Scientist: The target is a PqqD family protein from Eubacteriales, possibly just one domain: MKYTKTISIDSLVRRAEYIDAADLNGEKVMMNLDKGRYFALNEVGSRIWDMMDRPLTVRDIVDAMTREYEIDEQSCAKEVLAFLGKMYDEELISVG
The starting binder is an antibody Fv: VH: QVQLQQPGAELVKPGASVKMSCKASGYNFKLLGMTWVKQRPGQGLEWIGDIFPANGVTNYNEKFKSKATLTVDTSSSTAYMQLRSLTSEDSAVYYCARLDIDDDFAVLSMRYWGQGTSVTVSS VL: DIVLTQSPVSLAVSLGQRATISCRASESLYDSSNNYLYWYQQKPGQAPKLLIYRASNLESGIPARFSGSGSRTDFTLTIHPVEADDVATYYCQQLVRLPRTFGGGTKLEIK

Modelled complex:
Amino acid sequence: MKYTKTISIDSLVRRAEYIDAADLNGEKVMMNLDKGRYFALNEVGSRIWDMMDRPLTVRDIVDAMTREYEIDEQSCAKEVLAFLGKMYDEELISVG
Amino acid sequence: QVQLQQPGAELVKPGASVKMSCKASGYNFKLLGMTWVKQRPGQGLEWIGDIFPANGVTNYNEKFKSKATLTVDTSSSTAYMQLRSLTSEDSAVYYCARLDIDDDFAVLSMRYWGQGTSVTVSS
Amino acid sequence: DIVLTQSPVSLAVSLGQRATISCRASESLYDSSNNYLYWYQQKPGQAPKLLIYRASNLESGIPARFSGSGSRTDFTLTIHPVEADDVATYYCQQLVRLPRTFGGGTKLEIK
Repeated sequence: MKYTKTISIDSLVRRAEYIDAADLNGEKVMMNLDKGRYFALNEVGSRIWDMMDRPLTVRDIVDAMTREYEIDEQSCAKEVLAFLGKMYDEELISVG
Repeated sequence: QVQLQQPGAELVKPGASVKMSCKASGYNFKLLGMTWVKQRPGQGLEWIGDIFPANGVTNYNEKFKSKATLTVDTSSSTAYMQLRSLTSEDSAVYYCARLDIDDDFAVLSMRYWGQGTSVTVSS
Repeated sequence: DIVLTQSPVSLAVSLGQRATISCRASESLYDSSNNYLYWYQQKPGQAPKLLIYRASNLESGIPARFSGSGSRTDFTLTIHPVEADDVATYYCQQLVRLPRTFGGGTKLEIK
């Protein structure tokens, strides 16, 4: 049985190449034109998106978020992994 | 309090055009999308198209590409739909609805609706 | 285009009983771990009102007697117990793929 690689704390993540985003006062709007689907991120999600202008690990994101927000590391990791998993499913980011 | 205000009725002649408005308030107009839906009397719902104010991207139902034009005026937070070459088949109620965020960040659900503009095409 | 077929076209249900409305899609509505099937209620002279998003999620402010279930091509809206305020037409809608499409509607009446 073969599995598609899932995102883990050590995964390297980056924005997908063909995603345009607009900044609307700290919130992002973005389009995946291949899927014909629209996305809006709140301020926290937009911050994570901004971090991914260059490849970085999920751990790097979690470390930055725990410094910037009042959240424990385990809860933050869970939330970040869930968020990035959904972005990956929607082809907004790539892993690797 | 999100509101989408539409004019209640338009009476138009065959062959003419009509441009109807959907004035939005209570949210950041550029953040989300606006969709348009047709309902003929006693009948179901048909999707016409979407417009996303942030970048002007439109999606049209192929059935309506030659009939409808969607535009926005972000300075007045107003979306517009123009219908051209009107016939009796265009007599319907036309709704605007905001495309909204579900639990995820995808902008898809039609959570807030205008009350509709009733267009009557009569000879 | 994805065709949504609702059944029954109409039904009459006694107060306090269960109403069950089916929506069948010509193609799977599953994508990215979600089923993009939505349910609306429409009363005469009013705009549609969102009840259920992504097949099974109850919209804020909608009574818990409404529920949605199903996956891929077969979906169900359940109303239990049925109340007089539920007299309306119900529509399913898919948002997985363009063009966006609705079912033909199901009219609920109290018998």
How does it sit?

Colleague: Every structure and outcome here comes from a prediction model, so real binding may differ. I number each chain sequentially, not by an antibody scheme. CDR-H3 runs along the target's Y38–A40 strand, with heavy F105 nestled between that strand and a helix. CDR-L1 meets target K35, R37, D89 and E90, while CDR-H1 and CDR-H2 touch the strands around L24 and M31.

Scientist: Could heavy V107I, in CDR-H3, boost binding?

Colleague: No, it is predicted to reduce binding. Isoleucine keeps valine's backbone hydrogen bond to target Y38 and its packing on Y38 and F39, and adds A40. The contacts don't explain the drop.

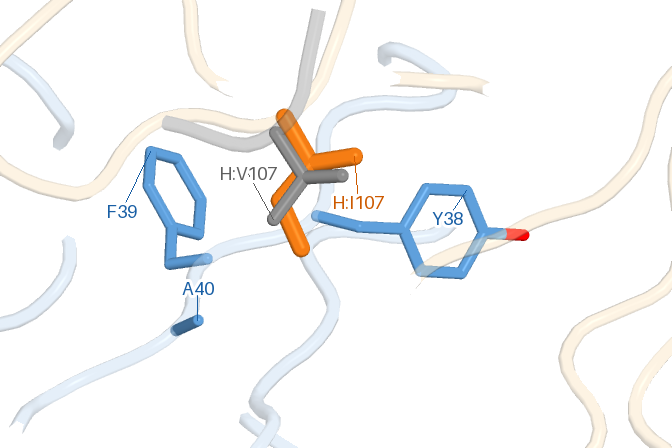
Heavy V107I beside target Y38, F39 and A40, with the old side chain gray, the new one orange and target residues blue. Here and below, any dashes link polar atoms that lie close in one sampled model; some don't hold up in repeat predictions, and the text doesn't count them.

Scientist: Is the antibody a worse binder after light R100L, in CDR-L3?

Colleague: Yes, it is predicted to bind far worse. The arginine has no consistent target contact, yet with leucine the model finds no reliable pose. Perhaps arginine supports the surrounding loops.

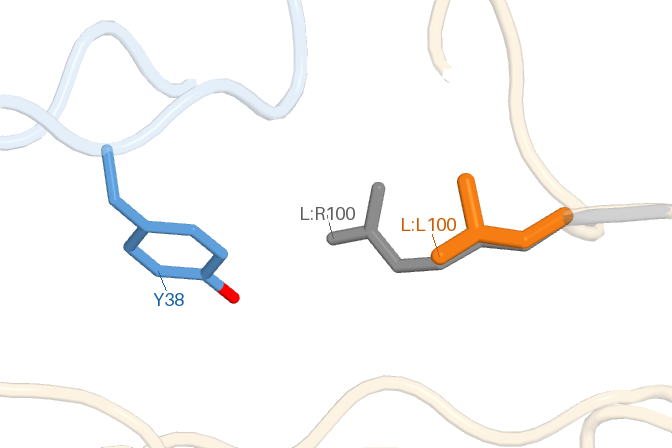
Light R100L near target Y38, with the variant laid onto the earlier pose.

Scientist: True or false: heavy F52Q would outperform the current lead.

Colleague: False, it is expected to underperform. This CDR-H2 phenylalanine rests on target M31 and Y38. Glutamine keeps only Y38, which heavy L99 now also touches. A polar amide probably suits methionine less well than a ring does.

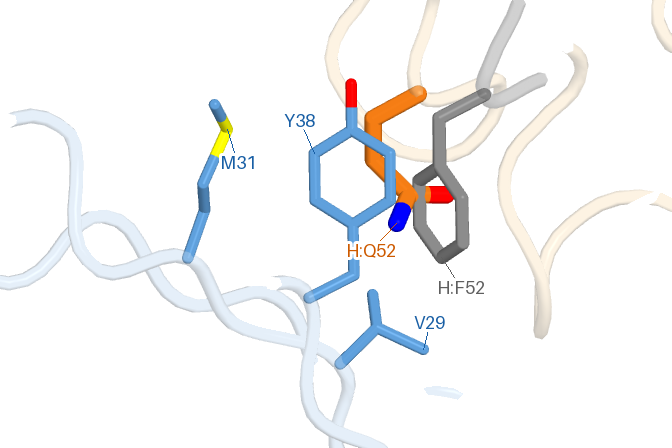
Heavy F52Q with target V29, M31 and Y38.

Scientist: Is the heavy A106W variant worse at binding than the current lead?

Colleague: Yes, far worse in the prediction. Alanine sits against target F39, and tryptophan leaves no dependable pose. This spot in CDR-H3 may lack room for a double ring.

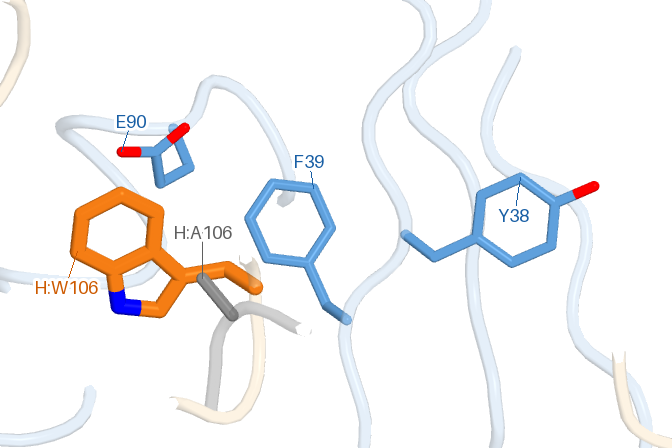
Heavy A106W with target Y38, F39 and E90.

Scientist: With heavy F105M, is binding tightened or loosened?

Colleague: Loosened, by the look of the model. Phenylalanine contacts target F39, L41, F83, K86, M87 and L92, a largely hydrophobic pocket. Methionine keeps the backbone hydrogen bond to A40 but loses M87 and L92, suggesting a poorer fill.

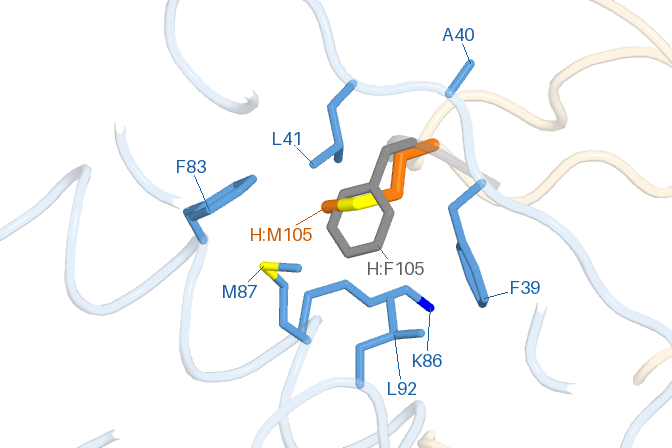
Heavy F105M with target F39, L41, F83, M87 and L92.

Scientist: Could heavy K30S together with heavy F105I boost binding?

Colleague: No, the pair is expected to reduce it. In CDR-H1, serine touches target L24 as lysine does. Isoleucine loses target L92 and the backbone bond to A40, and light S32 stops packing on target D89. I suspect the pocket, but this round can't separate the mutations.

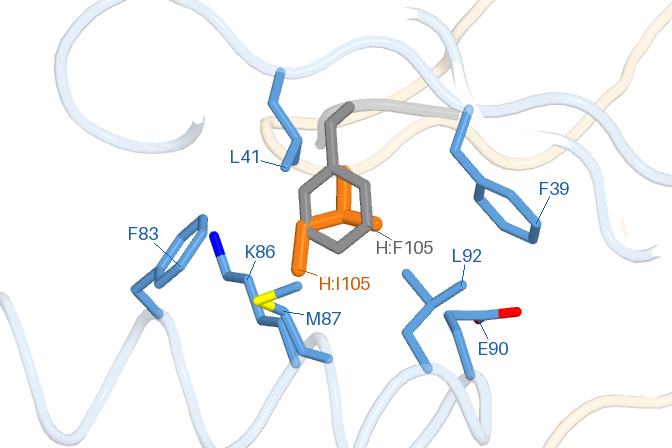
Heavy F105I with target F39, L41, F83, M87 and L92.

Scientist: Does light D31I make a worse binder?

Colleague: Yes, it is computed to bind worse. This CDR-L1 aspartate forms salt bridges with target K35 and R37. Uncharged isoleucine only grazes R37, D89 and E90, and light V96 loses its backbone hydrogen bond to R37. That basic patch seems to want an acid.

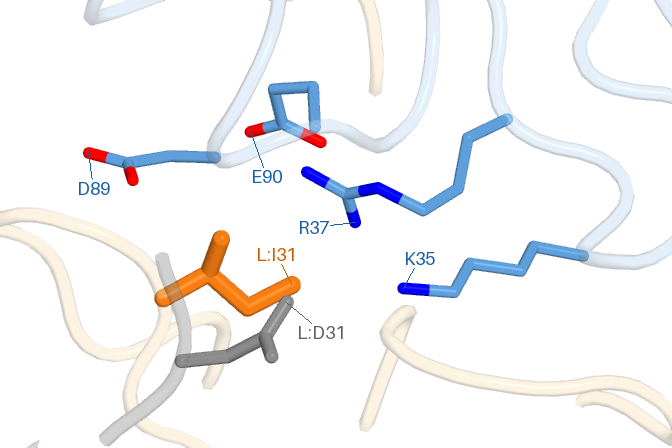
Light D31I with target K35, R37, D89 and E90.

Scientist: True or false: heavy F105H would beat the current lead.

Colleague: False, it is predicted to fall short. Histidine holds target F39 and L41 and adds a second hydrogen bond to the A40 backbone, but loses F83, K86, M87 and L92. Its ring is probably too small and polar.

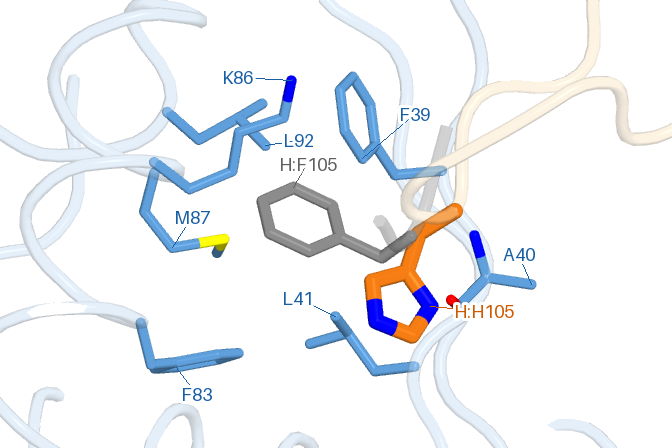
Heavy F105H with target F39, A40, L41, F83 and M87.

Scientist: Is the heavy N59R variant, in CDR-H2, worse at binding?

Colleague: Yes, the model has it worse. Asparagine makes no stable contact, whereas arginine reaches target L33. Heavy L32 and I101 gain packing on target Y38, but heavy V107 loses its backbone bond and packing there, and heavy D104 stops packing on target K86. The new contact may come at the cost of CDR-H3's seating.

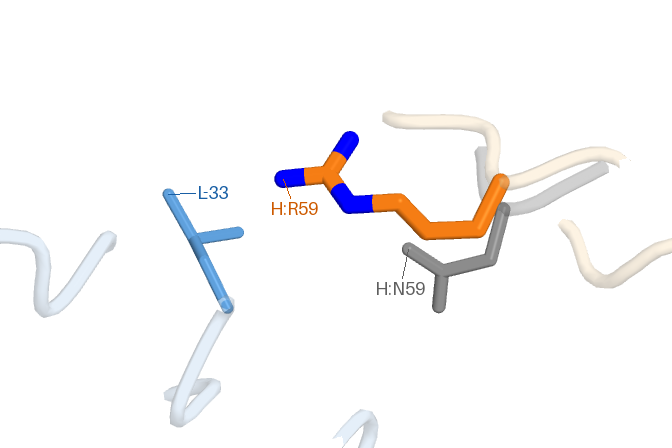
Heavy N59R beside target L33, with the old binder laid onto the new pose.

Scientist: And with heavy N59M, tightened or loosened?

Colleague: Seemingly neither, in the prediction. Methionine reaches target L33 and G36. Light D31 gains packing on target R37, while light S32 loses it on D89. Extra contact at this position apparently buys little.

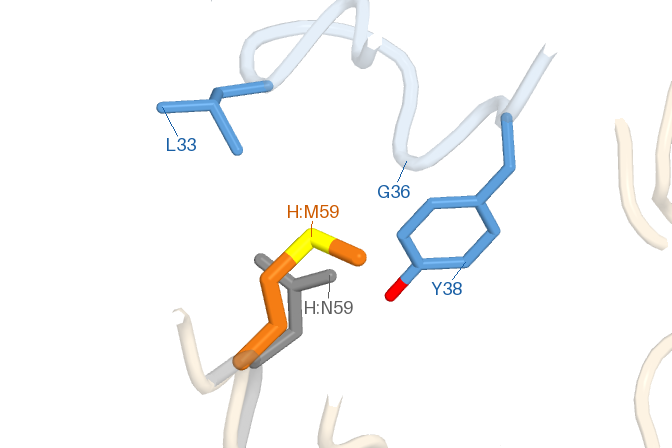
Heavy N59M with target L33, G36 and Y38, with the old binder laid onto the new pose.

Scientist: Could heavy G33P with light L98V boost binding?

Colleague: Yes, it is predicted to, and the pair becomes the current lead. In CDR-H1, proline packs on target Y38, where glycine has no regular contact. In CDR-L3, valine brushes target L33 through G36, where leucine skims only G36. Heavy D50 now packs on and hydrogen-bonds to Y38, heavy F52 leaves it, and heavy V57 meets target L33. A better-held tyrosine may be the reason, but neither mutation can be credited alone.

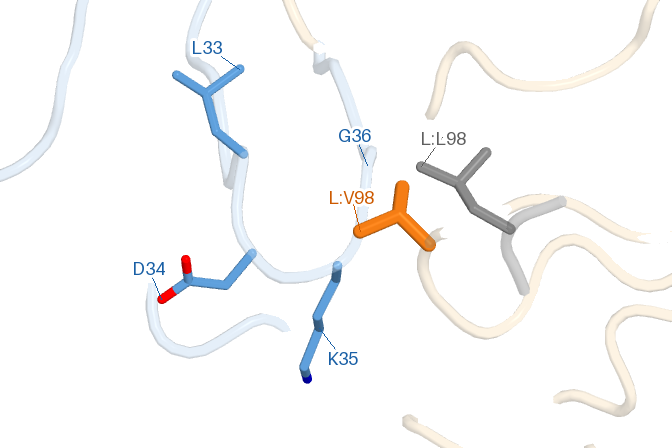
Light L98V with target L33, D34, K35 and G36.

Scientist: Is that lead a worse binder after heavy A106T?

Colleague: No, it is predicted to bind better, so the threonine stays. It packs on target F39 just as alanine does, so the contacts offer no clear reason. Modest growth may fit where tryptophan cannot.

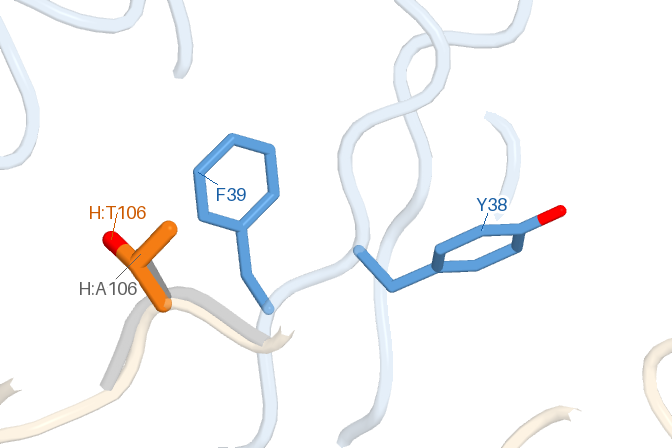
Heavy A106T with target Y38 and F39.

Scientist: True or false: heavy D104W would outperform the current lead.

Colleague: True, it is expected to, and it carries forward. This CDR-H3 position trades a salt bridge with target K86 for packing on A82, F83 and K86. Light D31 loses packing on target R37, and light S32 a hydrogen bond to it. Covering the helix with a broad ring plausibly outweighs those losses.

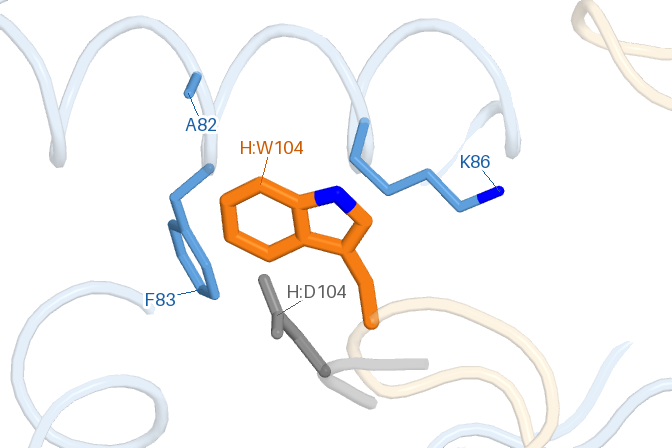
Heavy D104W with target A82, F83 and K86.

Scientist: Is the heavy P33L variant worse than the current lead?

Colleague: Yes, far worse by the model. Leucine still touches target Y38, but heavy D50 loses its hydrogen bond and packing there, and heavy V57 leaves target L33. New packing on target E90 and R37 doesn't compensate. Leucine may crowd a site that compact proline fits.

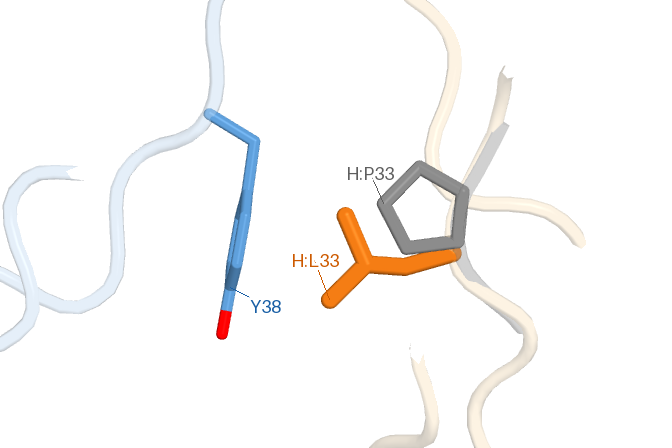
Heavy P33L beside target Y38.

Scientist: With heavy D50T, in CDR-H2, is binding tightened or loosened?

Colleague: Loosened, going by the prediction. Threonine packs on target Y38 without aspartate's hydrogen bond. Heavy P33, A54 and V57 lose target Y38, L24 and M31 respectively, although heavy L31 gains target E27 through V29. The carboxylate probably helps hold the tyrosine in place.

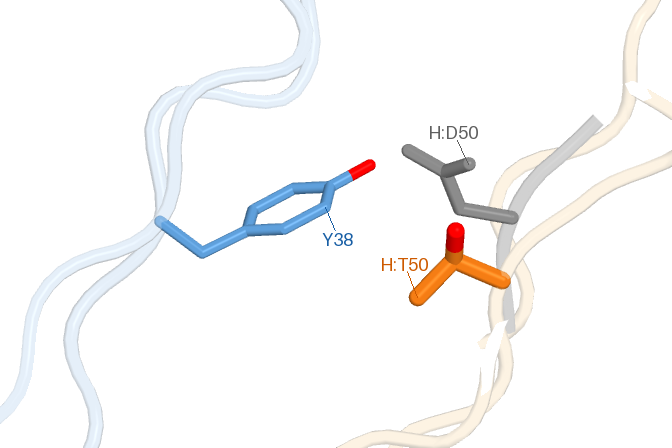
Heavy D50T beside target Y38.

Scientist: Could heavy F105L boost binding?

Colleague: No, it is computed to weaken it. Leucine keeps the backbone bond to target A40 but none of phenylalanine's pocket packing, while light D31 regains packing on target R37. Being hydrophobic seems insufficient without the ring's size and shape.

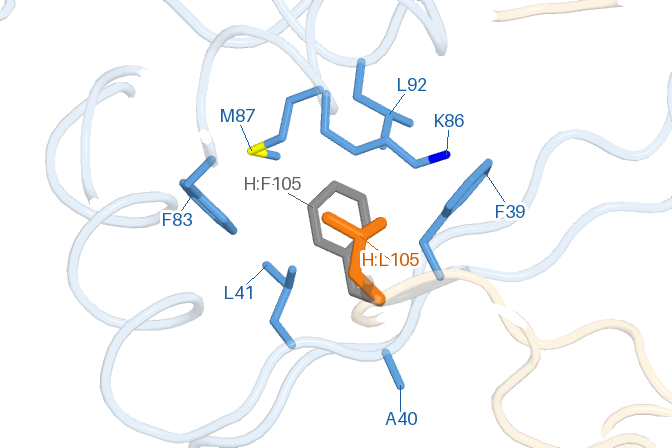
Heavy F105L with target F39, A40, L41, F83 and M87.

Scientist: Does heavy L31K, in CDR-H1, make a worse binder?

Colleague: No, it is predicted to bind better and becomes the current lead. Leucine by now packs only on target L24. Lysine keeps that, adds A40 and forms a salt bridge with E27, its long stem presumably packing while its tip pairs with the acid. Heavy T106 also gains a hydrogen bond to target E90.

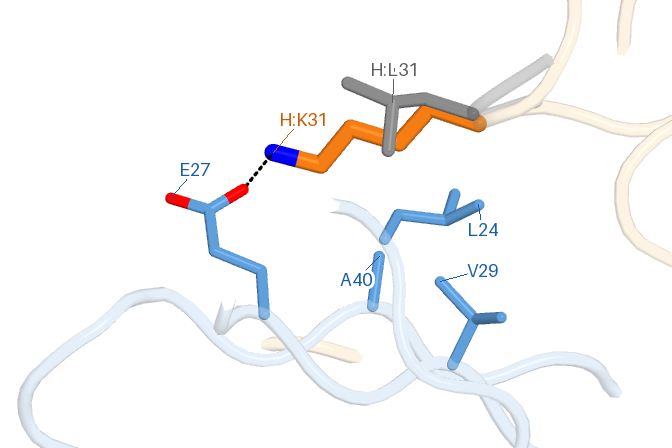
Heavy L31K with target L24, E27, V29 and A40.

Scientist: Which design is best overall?

Colleague: That one, carrying heavy L31K, G33P, D104W and A106T with light L98V. It is predicted to bind far better than the start, with a confidently modelled interface: VH: QVQLQQPGAELVKPGASVKMSCKASGYNFKKLPMTWVKQRPGQGLEWIGDIFPANGVTNYNEKFKSKATLTVDTSSSTAYMQLRSLTSEDSAVYYCARLDIDDWFTVLSMRYWGQGTSVTVSS VL: DIVLTQSPVSLAVSLGQRATISCRASESLYDSSNNYLYWYQQKPGQAPKLLIYRASNLESGIPARFSGSGSRTDFTLTIHPVEADDVATYYCQQLVRVPRTFGGGTKLEIK

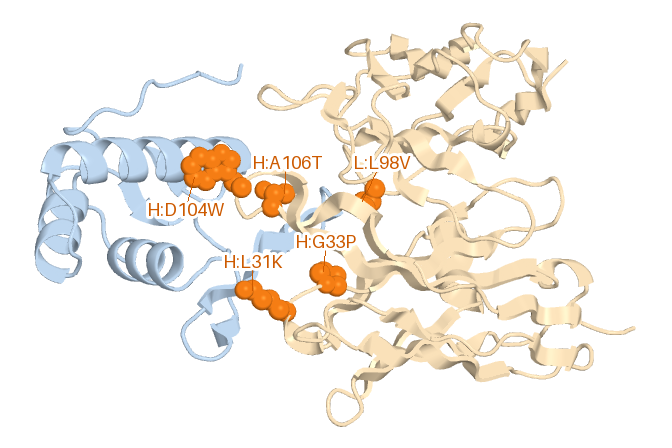
The final complex, with the target pale blue, the binder pale orange and side chains that differ from the start as orange spheres.

Scientist: So what does this target want from a binder?

Colleague: The predictions favor a CDR-H3 whose backbone pairs with target Y38 and A40. Along it, they favor tryptophan at heavy 104 against the helix, phenylalanine at 105 in the hydrophobic pocket, a modest threonine at 106 and valine at 107. Around target Y38, they favor compact heavy P33, hydrogen-bonding D50 and aromatic F52. Charges should be complementary, with heavy K31 facing target E27 and light D31 facing target K35 and R37. Light R100, which ends up hydrogen-bonded to the target's G36 backbone, is worth keeping.

They argue against smaller or polar replacements for heavy F105, bulk at heavy 33 or 106, arginine at heavy 59, and removing the acids at heavy 50 or light 31.